Scientist: How does a nanobody grip a site that mixes greasy side chains with positive charges? The target is a DUF4428 domain-containing protein: MRKVYCDYCGRQAEYVDSKVIYGKSYGMMYLCRNCMAYVGVHKGTDKPLGRLANAELRCWKKRAHAVFDPLWQRGRFRGHRNAAYGWLAQKMGLPVEQTHIGMFDVAQCRKAIHIIENETRGGSSHG

The starting nanobody is: EVQLQESGGGLVQAGGSLRLSCAASGRTSSIIIMGWFRQAPGKEREFVAEILARGDFTYYADSVKGRFTISRDNAKNTVYLQMNSLKPEDTAVYYCAAELDPGSTGYYWGQGTQVTVSS

Modelled complex:
């Protein structure tokens, strides 16, 4: 059985149906009730998408995804998610294997958002 | 497509109380979490409280636990933040936030409402 631990308190997370948080099921999750931190899993697996996130980190991850995901969904890296993460890793000064929004802490999310917004906004003063 | 409008901010003495409201409109049936964040001058926006769509599960930052209460009126698509025993360090712009379905990008935010707590 896969063991996943909460980065906030070190206790082992529970593997539960996400309905306990959302009121209806969106699949399974790892939940730390002590810190009220959680993370979903990769489709069809029990592998966590990243680190458990409390409310603050979840907000920051959603903000980071909102600016990053369009780059590989519709933008300059369309269809090439790994290339987009390679670019981000280079801009952040991180190893590629450590550059996934699901693994970021708050500071890394903030840095990623600033980098992406500066690159997409600051490079074109006329939209 | 969700719009959020906060109200209820103002100036209050330390130890006092305020009640913030956030009315949601638009595609409100897709909202799964609503909450409050705040931002003091020169600081990053920080989490205050959140409530799940059914109103049964609430969450508070340690700094406000026991003093603030979040609640929801589903008939009005409105979330409230009752703030008691206010302290000068609670001074901030308070933002209502809404999260849609898991995997959604971004948060929907209101314009914010100023809360100022004088000593």

Colleague: It must cover the nonpolar groups without burying unpaired charges. The structures and binding outcomes here are predictions, with no measurements behind them. Numbering runs sequentially along each chain, not by antibody convention. Each step mutates the parent sequence, the best binder so far.

Scientist: Does E99W, in CDR3, favour binding or disfavour it?

Colleague: Strongly disfavours it, by prediction. Glu99 forms a salt bridge with target Lys62. Tryptophan is bulky and uncharged, and no reliable pose emerges.

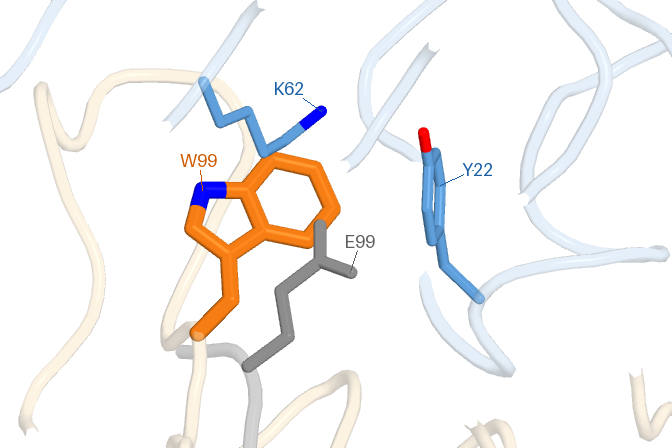
E99W near target Tyr22 and Lys62, with the old side chain gray, the new orange and target residues blue. Each close-up shows one of several predicted models, with close polar atoms joined by dashes; the discussion ignores those that don't recur across predictions.

Scientist: Do I32L in CDR1, plus S104G and Y107I in CDR3, improve or worsen binding?

Colleague: Predicted binding worsens greatly. Ile32 rests against target Tyr22, Tyr107 against target Cys59 and Lys62, and Ser104 grazes that lysine. The variant's placement is uncertain, and no single mutation can be blamed.

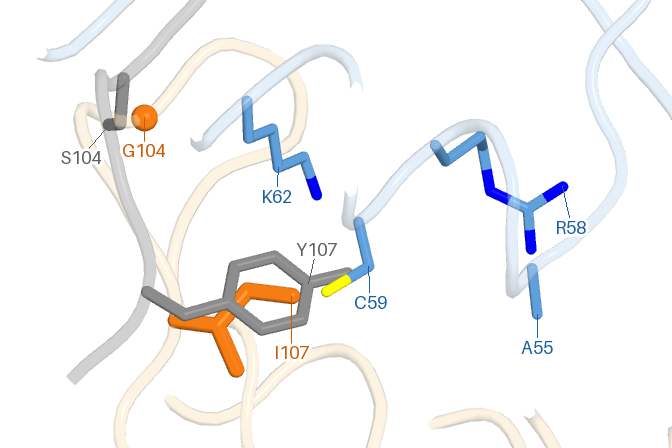
Y107I and S104G near target Cys59 and Lys62.

Scientist: Do E50M and Y59L in CDR2, with P102I in CDR3, strengthen binding?

Colleague: No, modelled binding gets far weaker, with no dependable pose. Methionine cannot keep Glu50's salt bridge to target Arg58. Tyr59's contact with target Met36, and Pro102's with target Tyr22 and Tyr26, may suffer too.

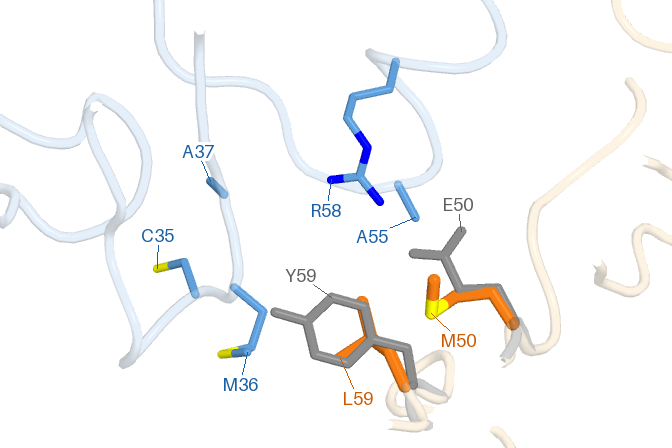
Y59L and E50M, overlaid on the parent's pose, near target Met36 and Arg58.

Scientist: Is binding gained or reduced with E99K?

Colleague: Sharply reduced in the prediction, which settles on no pose. A positive charge replaces the partner of target Lys62, probably turning attraction into repulsion.

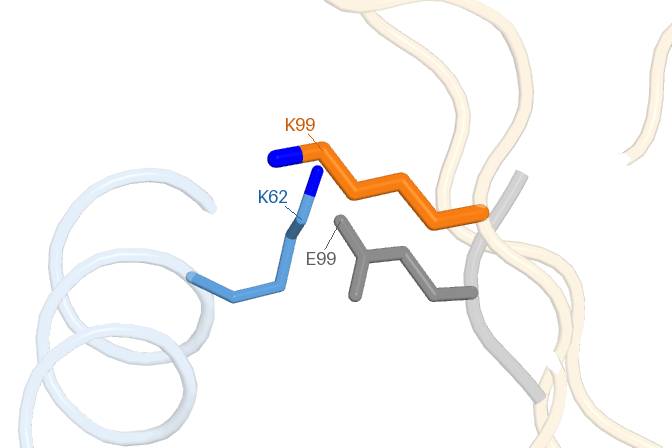
E99K near target Lys62.

Scientist: Does E99Y improve binding?

Colleague: No, predicted binding is much worse, again without a trustworthy pose. Tryptophan, lysine and tyrosine all lack the carboxylate that pairs with target Lys62, suggesting that this pairing matters.

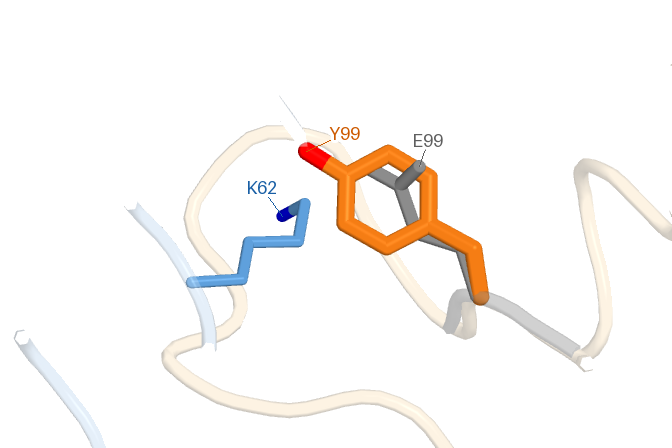
E99Y, overlaid on the parent's pose, near target Lys62.

Scientist: Does I32L, with F57V in CDR2, weaken or strengthen the grip?

Colleague: Weakens it, as modelled. Ile32 meets target Tyr22, and Phe57 meets target Met36. Altered branching and a smaller side chain may fit less snugly, but the new pose is too uncertain to tell.

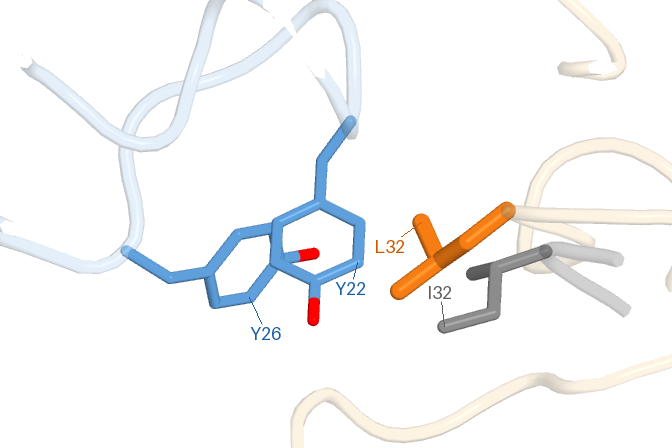
I32L near target Tyr22 and Tyr26.

Scientist: Do G103K and T105S, both in CDR3, favour binding or disfavour it?

Colleague: They favour predicted binding, and both enter the parent sequence. Gly103 only brushes target Lys62, whereas Lys103 lies against target Tyr26. Ser105, like the threonine, scarcely reaches Lys62. Lysine's long chain may suit the aromatic ring, though the two mutations are not separated.

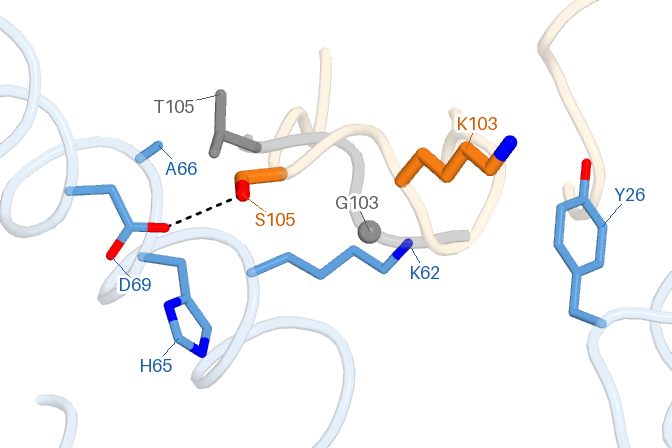
T105S and G103K near target Tyr26 and Lys62.

Scientist: Does E50Q, with G106A in CDR3, improve or worsen binding?

Colleague: It is expected to worsen it. Glu50 touches target Ala55 and pairs with Arg58, while neutral Gln50 meets target Met36 instead. The binder shifts, and its Glu44 loses a salt bridge to target Arg110. Position 106 only skims target Lys62 either way, so the lost charge seems the likelier cause.

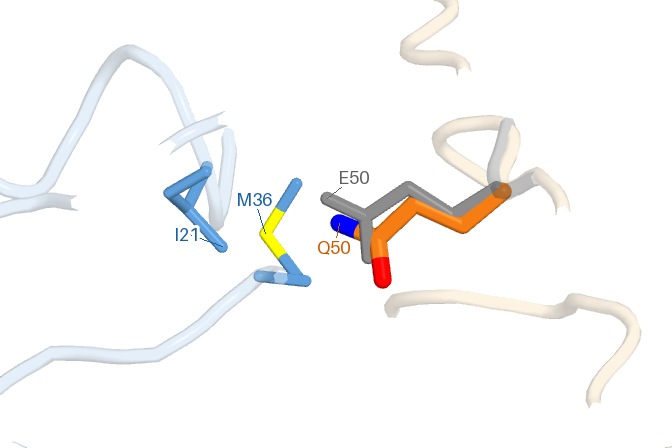
E50Q near target Ile21 and Met36, with the parent overlaid on the new pose.

Scientist: Does L52F, in CDR2, strengthen binding?

Colleague: Yes, computed binding strengthens, and Phe52 is kept. Leucine contacts target Ile21, and phenylalanine also reaches target Met36 and Tyr38. The larger ring plausibly covers more of this hydrophobic patch.

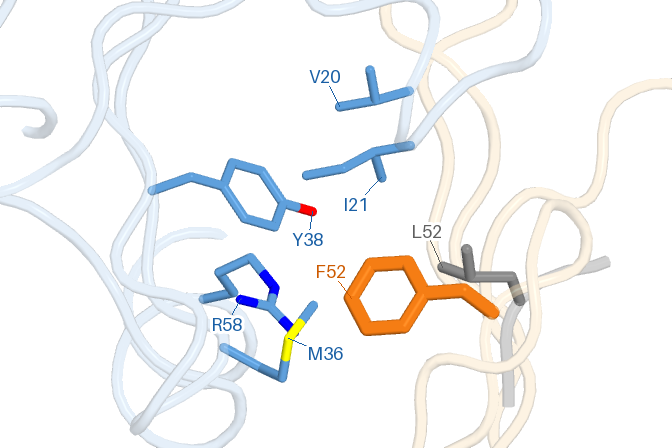
L52F near target Ile21, Met36 and Tyr38.

Scientist: Is binding gained or reduced with Y59L alone?

Colleague: Greatly reduced, by prediction. Tyr59 lies against target Cys35 and Met36, while Leu59 meets target Ala55. The binder moves, breaking Glu44's bridge to target Arg110, so the ring may help steady this pose.

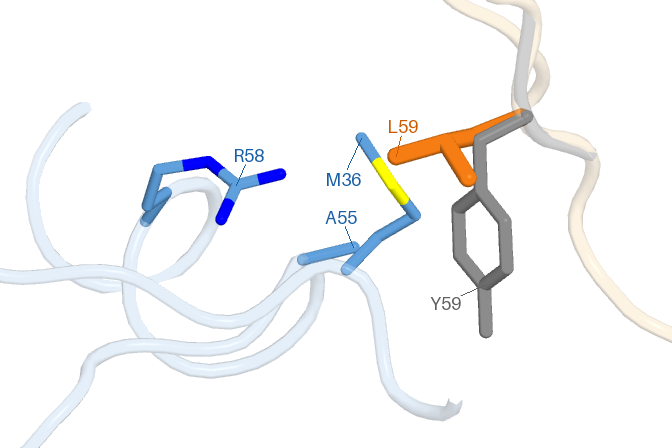
Y59L near target Met36 and Ala55, with the parent overlaid on the new pose.

Scientist: Does F57I improve binding?

Colleague: No, it is predicted to be roughly neutral, so the parent sequence stands. Isoleucine keeps the contact with target Met36 and trades target Arg33 for Ile21, apparently an even exchange.

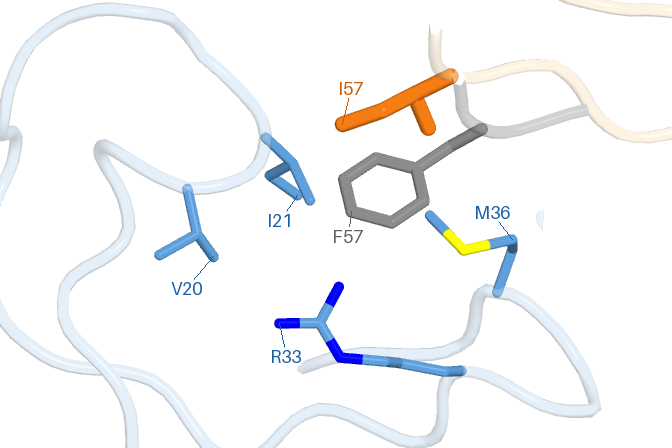
F57I near target Ile21, Arg33 and Met36.

Scientist: Do F57I and Y59L together weaken or strengthen the grip?

Colleague: They weaken the modelled grip severely. Both smaller side chains still touch target Met36, but position 57 loses target Arg33 and position 59 loses target Cys35, perhaps leaving the patch poorly covered.

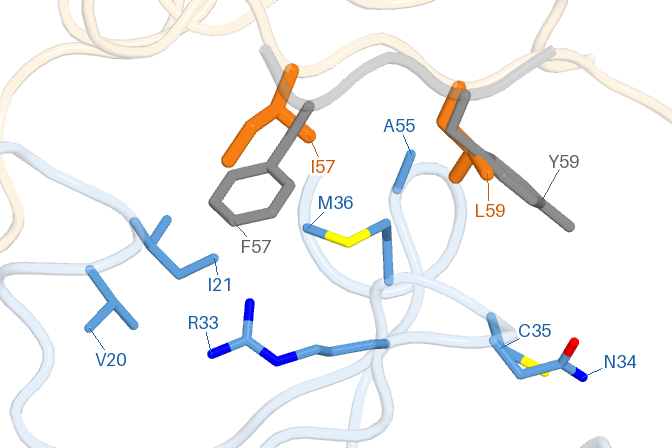
F57I and Y59L near target Arg33, Cys35 and Met36.

Scientist: Do G55T, F57I and Y59L, all in CDR2, favour binding or disfavour it?

Colleague: They favour it in the prediction, and all three join the parent sequence. Gly55 has no consistent contact, but Thr55 sits against target Ile21 and hydrogen-bonds to its backbone. Ile57 now spans target Ile21 and Met36, and Leu59 spans target Met36 and Ala55, although Phe52 gives up target Met36 and Tyr38. Only G55T distinguishes this step from the previous one, so it makes the difference in this combination, possibly by anchoring the loop.

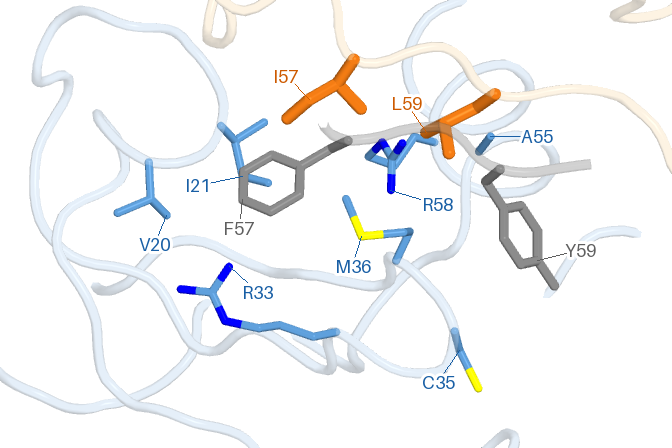
F57I and Y59L near target Ile21, Met36 and Ala55.

Scientist: Do F52E and P102E improve or worsen binding?

Colleague: Computed binding is far worse, with no convincing pose. Phe52 covers target Ile21 and Tyr22, and Pro102 covers target Tyr22 and Tyr26. Burying carboxylates there probably costs hydration with little return.

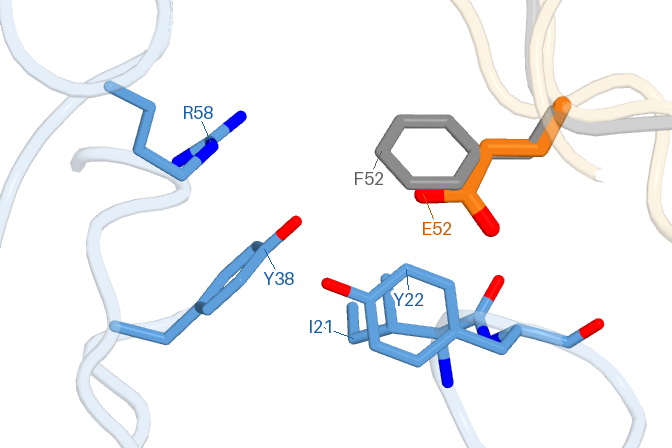
F52E, overlaid on the parent's pose, near target Ile21 and Tyr22.

Scientist: Do P102Y and S105E strengthen binding?

Colleague: No, predicted binding gets much weaker. Tyr102 loses proline's contacts with both target tyrosines and finds no steady replacement. Ser105 nestles against target His65 and Asp69, whereas Glu105 merely grazes target Asp69 and Gln73. A reshaped loop or repulsion from Asp69 could contribute.

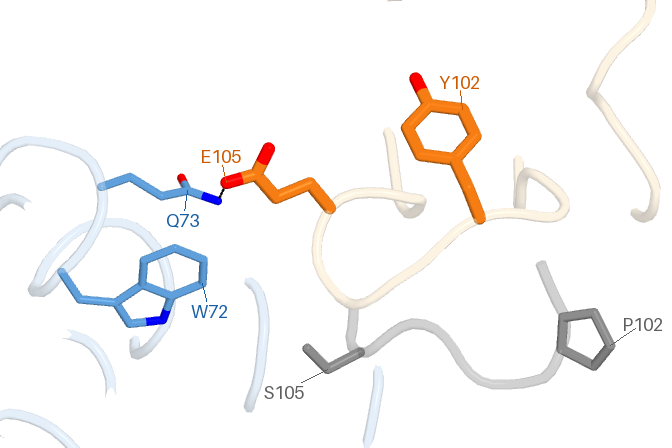
S105E and P102Y near target Trp72 and Gln73, with the parent overlaid on the new pose.

Scientist: Which design is best overall?

Colleague: The one carrying L52F, G55T, F57I, Y59L, G103K and T105S, with a confidently modelled interface and far better predicted binding than the start: EVQLQESGGGLVQAGGSLRLSCAASGRTSSIIIMGWFRQAPGKEREFVAEIFARTDITLYADSVKGRFTISRDNAKNTVYLQMNSLKPEDTAVYYCAAELDPKSSGYYWGQGTQVTVSS

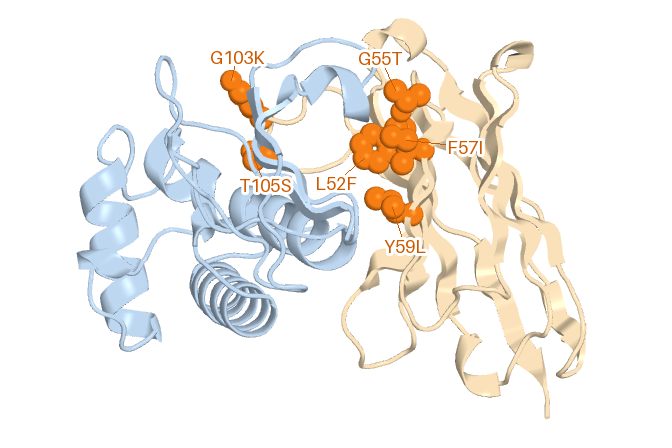
The final complex, with the target pale blue, the binder pale orange and mutated side chains as orange spheres.

Scientist: What does this target want from a binder?

Colleague: The predictions favour acids facing its positive charges: binder Glu99, Glu50 and framework Glu44 pair with target Lys62, Arg58 and Arg110 respectively, with the clearest evidence for Glu99.

They also favour nonpolar cover. Binder Phe52, Ile57 and Leu59 spread over the target patch around Ile21 and Met36, with Thr55 adding a hydrogen bond to the backbone. Binder Ile32 and Pro102 meet target Tyr22 and Tyr26, while the binder's aromatic Phe37, Phe47 and Tyr107 gather on target Cys59. In CDR3, Lys103 and a small Ser105 are favoured as a pair.

The predictions argue against replacing Glu99 with an aromatic or basic residue, and against Leu59 without Thr55. Neutralising Glu50, replacing Pro102 and putting acids on the nonpolar patch also look unfavourable, though that evidence comes only from combined mutations.